# Nanobody edits against a clostridial Fe-S metabolism associated domain-containing protein

Target sequence: MDEKYQTDICRAEKKYIDSLFRLQDPGSQCEYLLMLGMEKPPLDSLRADRYRIGGCRTAIWLRAEDRDGMVHFYSDSDSLLVRGVLSILEELYQARTPEIIKSHPMRFLNYISDDVIYPEIKENGLSKCYQILARM

Starting nanobody (VHH) binder, numbered sequentially: QVQLQESGGGLVQPGGSLRLSCAASGFTDKNTLLSWVRQAPGEGREWVSSISVLNDETFYAKSVKGRFTIARDNVKNTLYLLMDSLKSDDTAVYYCAKSVLREGKFDTSWGQGTQVTVSS

Predicted starting complex, target first:
Amino acid sequence: MDEKYQTDICRAEKKYIDSLFRLQDPGSQCEYLLMLGMEKPPLDSLRADRYRIGGCRTAIWLRAEDRDGMVHFYSDSDSLLVRGVLSILEELYQARTPEIIKSHPMRFLNYISDDVIYPEIKENGLSKCYQILARM
Amino acid sequence: QVQLQESGGGLVQPGGSLRLSCAASGFTDKNTLLSWVRQAPGEGREWVSSISVLNDETFYAKSVKGRFTIARDNVKNTLYLLMDSLKSDDTAVYYCAKSVLREGKFDTSWGQGTQVTVSS
């Protein structure tokens, strides 16, 4: 059971890593993430202070639920680029156990240029989202 | 017919400033990314800055962040690049680009370029 989900997460992430690696130019990475973000509609009901990730200037909202031992979550941001990254998180971690999430930390962030997603957003926003999901 | 026309280039001393303009027809499509890209002699194109039409979110290459400002005027259909603290490394032809997301990919139109030369 766990090995099946491990393989599925690795395969899904590899797709994104390969795409980002091919797009070595920051402008091309920007276009790619914007495409993903434009395809993820905003969720206005999530834009409340209690869901806001603290310590990040870019607004990121996250609401996570336990459904039968599986993590289900909703995410949003006022940045189209960050929404693109959040769509990747949703594909990797939606409907997974916290154990599986904890054993598969985000590797794909290392392939996004710091010019595209600033280190402050990676460390204080996106990494916090991951920790919340992994600790459920 | 897409008409992307850059202007505002010229010769400037190090530490100087220039404002580049790009006239473009129509910015009604929210699926549009507007960009500045530059090319120095004998080098490939280097992305400089972009702005999303949907929400005016701006993006900058590390080499220009803090010195350059991208902006647009929706009324005049004009994209700007305000360049401050110019260095000799900024010498290049600067191109305006309009990328429209259609059917899962960006379709990009380019201007003809405007020369910026930073020399003492």
């Amino acid at each position: 059971m766990d090995e099946k989900y491990q393989t599925d997460i690795c395969r899904a992430e590899k797709k994104y890593i390969d795409s980002l690696f091919r797009l070595q130019d920051p402008g091309s990475q920007c276009e790619y993430l914007l495409m993903l973000g434009m395809e993820k509609p905003p969720l206005d009901s999530l834009r409340a202070d209690r869901y806001r990730i603290g310590g990040c200037r870019t607004a990121i909202w996250l609401r996570a639920e336990d459904r039968d031992g599986m993590v289900h979550f909703y995410s949003d941001s006022d940045s189209l680029l960050v929404r693109g990254v959040l769509s990747i998180l949703e594909e990797l971690y939606q409907a997974r156990t916290p154990e599986i999430i904890k054993s598969h930390p985000m590797r794909f962030l290392n392939y996004i240029s710091d010019d595209v997603i600033y280190p402050e957003i990676k460390e204080n926003g996106l990494s916090k989202c991951y920790q919340i999901l992994a600790r459920m | 017919q897409v008409q992307l026309q850059e202007s505002g280039g010229g010769l400037v001393q190090p530490g100087g400033s220039l404002r580049l303009s790009c006239a473009a027809s129509g910015f009604t499509d929210k699926n549009t990314l507007l960009s500045w890209v530059r090319q120095a002699p004998g080098e490939g194109r280097e992305w400089v800055s972009s702005i999303s039409v949907l929400n005016d979110e701006t993006f900058y290459a590390k080499s220009v962040k803090g010195r350059f400002t991208i902006a647009r005027d929706n009324v005049k259909n004009t994209l700007y690049l305000l360049m401050d603290s110019l260095k000799s490394d900024d010498t290049a032809v600067y191109y305006c680009a309009k990328s429209v997301l259609r059917e899962g990919k960006f379709d990009t139109s380019w201007g003809q370029g405007t020369q910026v030369t930073v020399s003492s």

All structures and binding outcomes here are computed predictions, not measurements.

## Candidate 1: N31R

How would binding to the target shift if the binder took on N31R?

Result: It is predicted to strengthen. In the binder's CDR1, N31 only grazes target M38, while the longer arginine also brushes target E39. A positive charge near that glutamate may explain the gain, although contact remains light. N31R is carried forward.

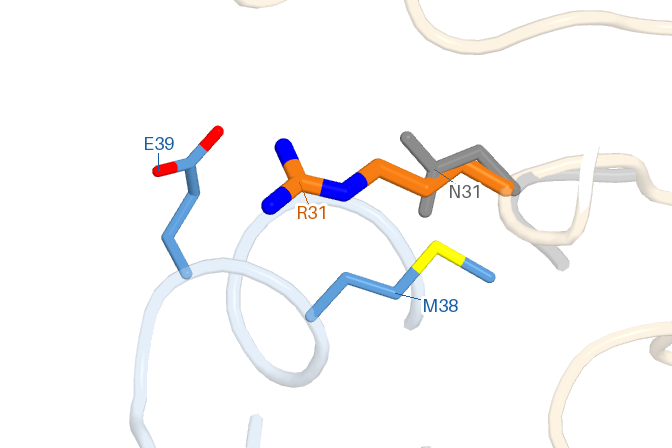
N31R with target M38 and E39, showing the old side chain in gray, the new one in orange and target residues in blue. The close-ups each come from a single predicted structure, whose polar contacts are dashed; the text goes by what most predictions agree on, which may be fewer bonds.

## Candidate 2: E57Y

Is binding gained or reduced with E57Y?

Result: Greatly reduced, by prediction. In CDR2, binder E57 rests against target S79 and hydrogen bonds to both that serine and the backbone of target L80. With tyrosine, the binder cannot be placed reliably. The bulky ring probably cannot reproduce the carboxylate's hydrogen bonds, and E57 stays.

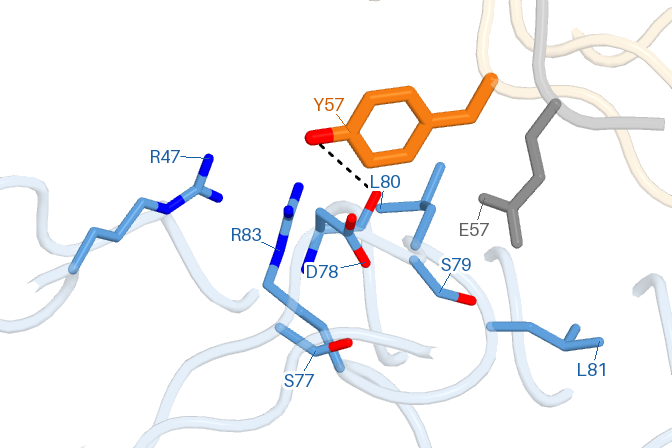
E57Y with target R47, S77, D78, S79, L80, L81 and R83.

## Candidate 3: E57A

Is the effect of E57A on interface affinity enhancing, neutral or detrimental?

Result: Strongly detrimental to predicted affinity. Alanine's methyl group cannot make glutamate's hydrogen bonds to target S79 and L80, and again no dependable complex emerges. Since a small replacement also fares badly, lost polar bonding is a likelier explanation than crowding alone. The edit is dropped.

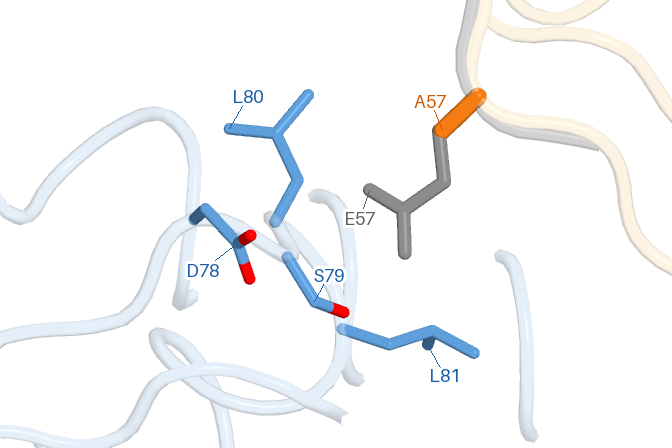
E57A laid onto the earlier design's pose, with target D78, S79, L80 and L81.

## Candidate 4: S99D

Can S99D be regarded as beneficial for engagement of the target?

Result: No, it is predicted to be highly detrimental. In CDR3, binder S99 hydrogen bonds to target E31. Aspartate leaves the binder's placement uncertain, plausibly because it sets one negative charge against another. The best design so far keeps serine.

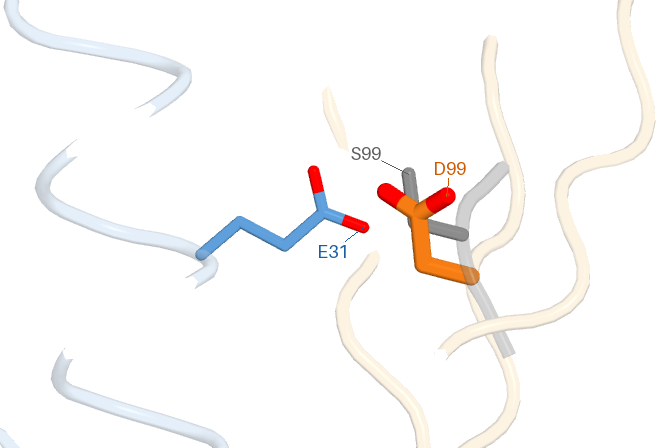
S99D with target E31.

## Candidate 5: R31Y

How would binding shift if the binder took on R31Y?

Result: It is expected to weaken. Binder R31 lightly touches target M38 and E39, whereas tyrosine settles against M38 alone. Closer contact with the methionine apparently does not make up for removing the positive charge near E39. R31 stays.

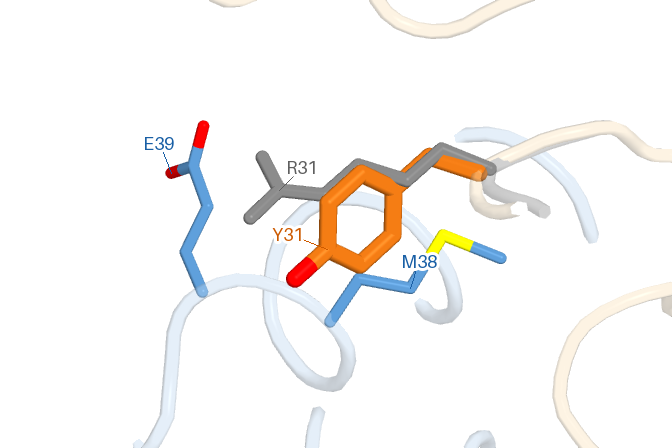
R31Y with target M38 and E39.

## Candidate 6: S99K

Is binding gained or reduced with S99K?

Result: Gained, by a large predicted margin. Where the binder's serine offers a hydrogen bond, lysine lies against target E31 and forms a salt bridge with it. Its reach and positive charge seem well suited to this helical glutamate. Elsewhere, binder framework residue K65 loses its packing against target Y118. S99K joins N31R in the best design so far.

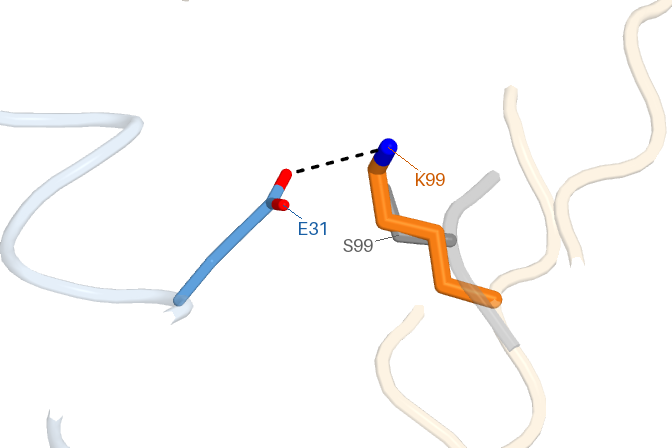
S99K with target E31.

## Candidate 7: L54G

How should the effect of L54G on affinity be classified: enhancing, neutral or detrimental?

Result: About neutral, as modelled. In CDR2, binder L54 leans on target L80, while glycine makes no consistent contact. Neighbouring binder N55 also loses its contact with L80 and its hydrogen bond to the backbone of target D78. The contacts do not explain why these losses cost so little. L54 is retained.

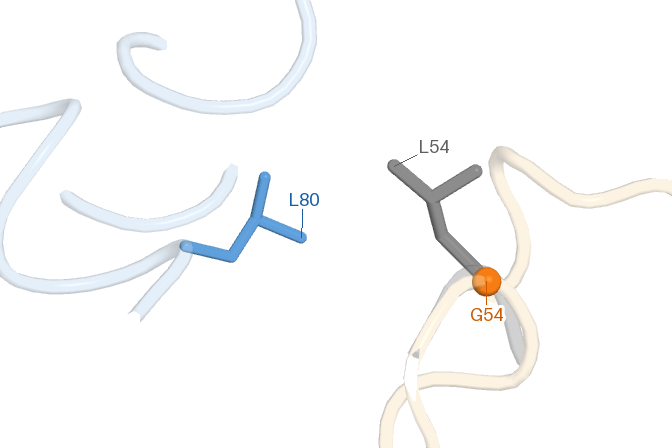
L54G with target L80.

## Candidate 8: E57Q

Can E57Q be regarded as beneficial for engaging the target?

Result: No, predicted binding is far worse. Glutamine still sits against target S79 and bonds to the L80 backbone, but exchanges the hydrogen bond to S79 for one to the backbone of target D78. Binder N55 loses its own bond to D78, and binder framework residue W47 gains contact with target C30.

Glutamine is close to glutamate in size, so the loss suggests that this target loop prefers a charged carboxylate, with both oxygens able to accept hydrogen bonds. E57 stays.

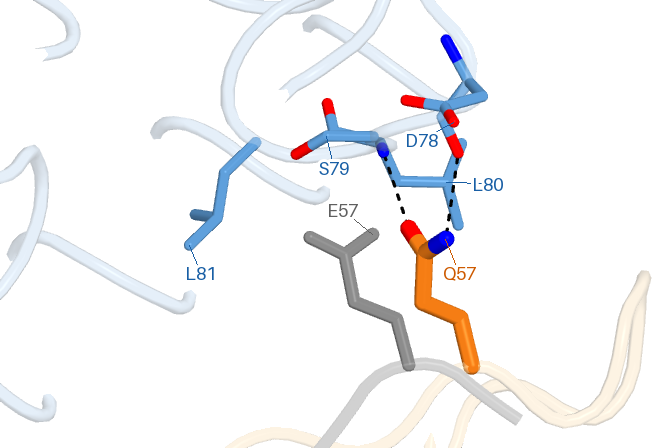
E57Q with target D78, S79, L80 and L81.

## Candidate 9: R31K

How would binding shift with R31K in the binder?

Result: It is predicted to stay about the same. Lysine rests against target M38, replacing arginine's light contacts with M38 and E39, and binder N55 loses its hydrogen bond to the target D78 backbone. Keeping a positive charge in the vicinity of E39 may be why lysine is tolerated better than tyrosine. The best design so far keeps R31.

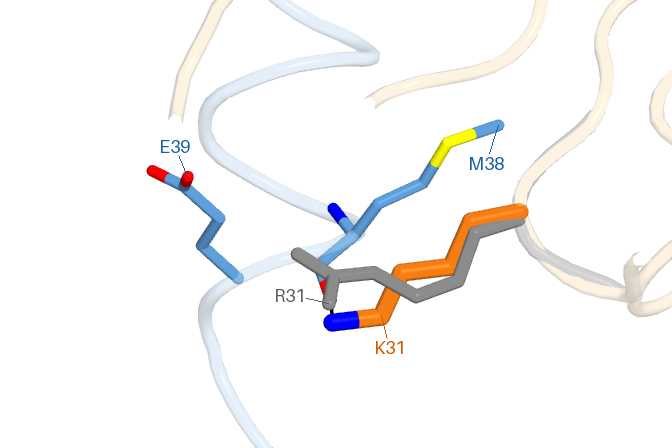
R31K with target M38 and E39.

## Candidate 10: S52T

Is binding gained or reduced with S52T?

Result: Gained, according to the prediction. In CDR2, binder S52 only skims target M38 and L80, whereas threonine fits against target L34 and L80. Its extra methyl group probably fills nonpolar space by these leucines without sacrificing the hydroxyl. S52T is carried forward with N31R and S99K.

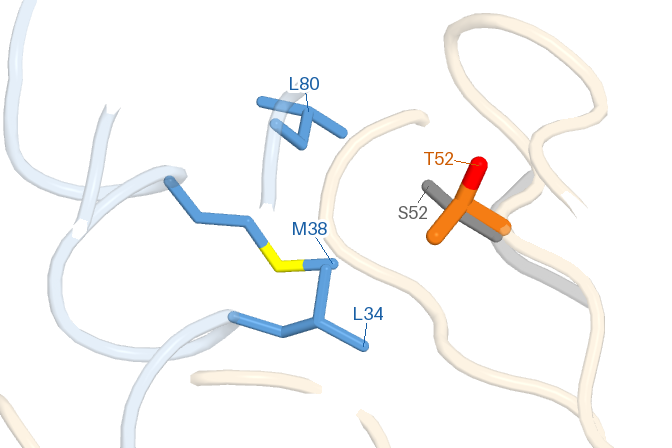
S52T with target L34, M38 and L80.

## Candidate 11: K99R

Is K99R enhancing, neutral or detrimental for interface affinity?

Result: Detrimental to computed affinity. Both lysine and arginine lie against target E31 and form a salt bridge with it, so the contacts do not account for the difference. Arginine's broad, flat tip may fit less comfortably than lysine's compact amine. Binder K99 stays.

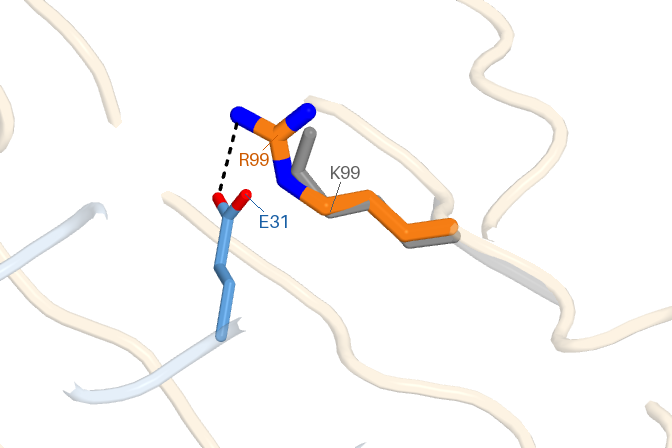
K99R with target E31.

## Candidate 12: R31I

Can R31I be considered beneficial for target engagement?

Result: No, it is expected to be severely detrimental. In the best design so far, binder R31 now forms a salt bridge with target E39. Isoleucine cannot supply that pairing, and no trustworthy bound arrangement is found. Its branching close to the backbone might also disturb CDR1. The edit is set aside.

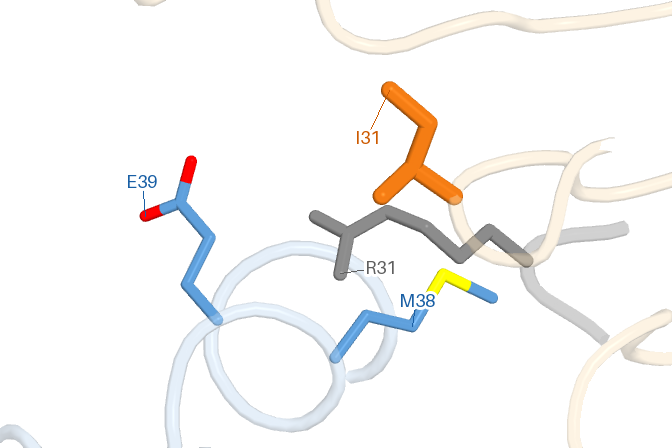
R31I with target M38 and E39.

## Candidate 13: G104L

How would binding to the target shift if the binder took on G104L?

Result: Essentially no shift is predicted. In CDR3, binder G104 has only glancing contact with target M35 and E39. Leucine reaches E39 and lies against it, but a nonpolar side chain probably gains little beside a charged one. G104 is retained.

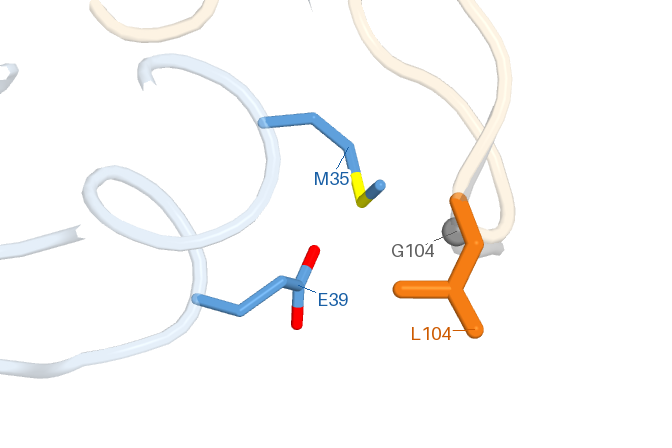
G104L with target M35 and E39.

## Candidate 14: T32F

Is binding gained or reduced with T32F?

Result: Sharply reduced, as modelled. In CDR1, binder T32 grazes target M38. The much larger phenylalanine makes only faint contact with target M35 and M38, while binder N55 loses its packing against target L80. These small changes hardly explain so large a loss, though the ring may unsettle the binder's loops. T32 stays.

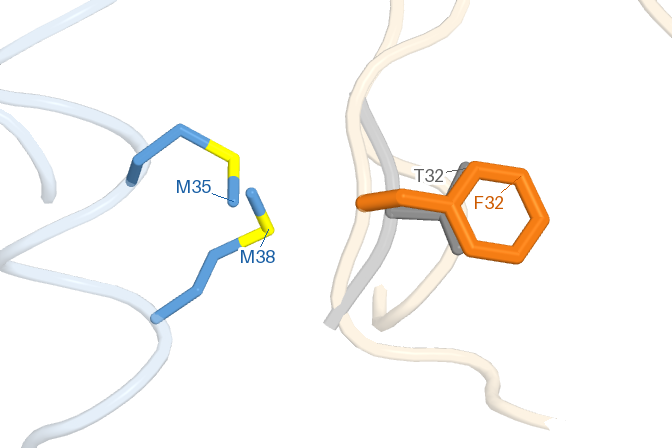
T32F with target M35 and M38, the old binder laid onto the new pose.

## Candidate 15: R31G

How should the effect of R31G on affinity be classified: enhancing, neutral or detrimental?

Result: Detrimental, by prediction. Glycine gives up the salt bridge to target E39 and merely brushes target M38. Binder L33 also stops packing against target E31. As with asparagine, tyrosine and isoleucine, the missing positive charge is a likely reason for falling behind arginine. R31 is kept.

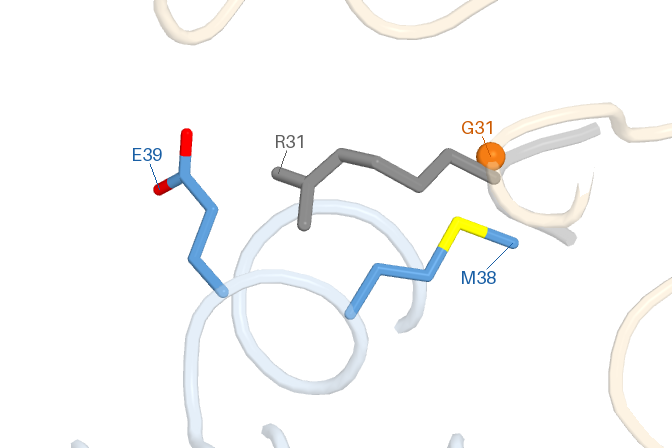
R31G with target M38 and E39.

## Candidate 16: G104K

Can G104K be regarded as beneficial for engagement of the target?

Result: No, it is predicted to be inconsequential. The binder's glycine skims target M35 and E39, and lysine, like leucine, rests against E39 without a salt bridge. Bringing opposite charges close is apparently not enough at this position. G104 stays.

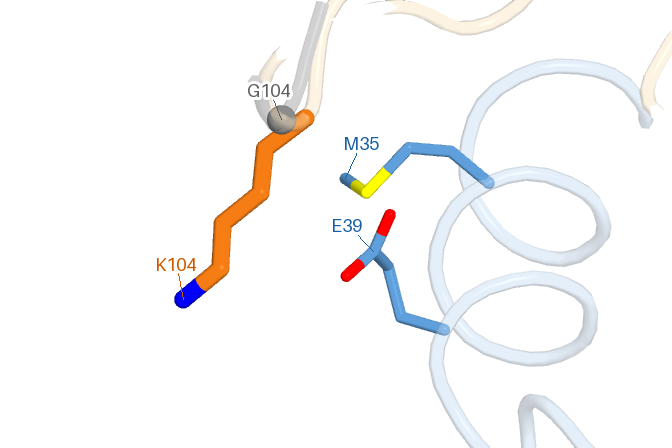
G104K with target M35 and E39.

## Candidate 17: K99P

How would binding shift if the binder took on K99P?

Result: It is expected to weaken greatly. Proline contacts target M35 in place of lysine's packing and salt bridge with target E31, and the binder moves on the target. Binder L33 gains contact with target M35 and M38, and binder S35 hydrogen bonds to target E31. Meanwhile, binder W47 loses its packing against target P26, as does binder T52 against target L34 and L80.

Losing the charge pair, perhaps together with proline's constraint on the CDR3 backbone, seems to outweigh the new contacts. K99 stays.

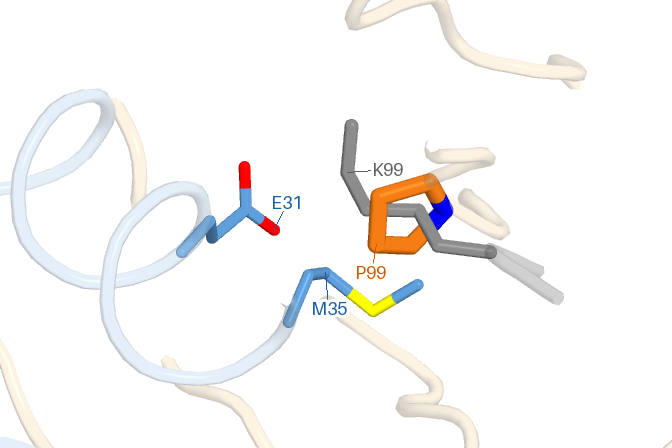
K99P with target E31 and M35, the old binder laid onto the new pose.

## The design with N31R, S52T and S99K

Candidate 10 is the best overall. It combines N31R, S52T and S99K, has a confidently modelled interface, and is predicted to bind far better than the starting design.

Its sequence: QVQLQESGGGLVQPGGSLRLSCAASGFTDKRTLLSWVRQAPGEGREWVSSITVLNDETFYAKSVKGRFTIARDNVKNTLYLLMDSLKSDDTAVYYCAKKVLREGKFDTSWGQGTQVTVSS

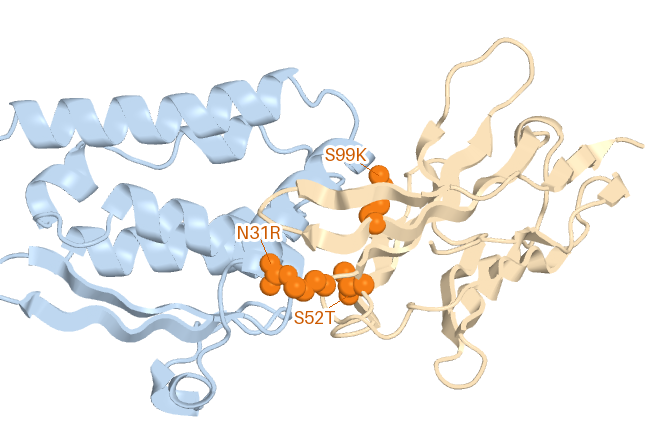
The whole final complex, with the target in pale blue, the binder in pale orange and the side chains changed by N31R, S52T and S99K as orange spheres.

## What this target wants from a binder

The predictions favor positive charges facing the target's helical glutamates. Binder position 99 does best with lysine, paired with target E31. Binder position 31 favors arginine, which pairs with target E39, although lysine does about as well when tried before S52T. At the target loop around S79, they strongly favor glutamate at binder position 57, where even glutamine is a poor substitute.

Nonpolar contacts accompany these polar anchors. Threonine is favored over serine at binder position 52, against target L34 and L80. Binder L33 and F59 also meet target L34, binder W47 covers target P26 and G27, and binder L101 and F106 lie against target M35 and M38. These hydrophobic binder residues are not varied, so their value is inferred from the modelled contacts alone.

In the binder, the predictions argue against aspartate or proline at 99 and, less strongly, arginine there. They also disfavor uncharged residues at 31, replacement of E57 and phenylalanine at 32. Removing the side chain at 54 or adding leucine or lysine at 104 changes little, which suggests that well-matched chemistry matters more here than extra contact.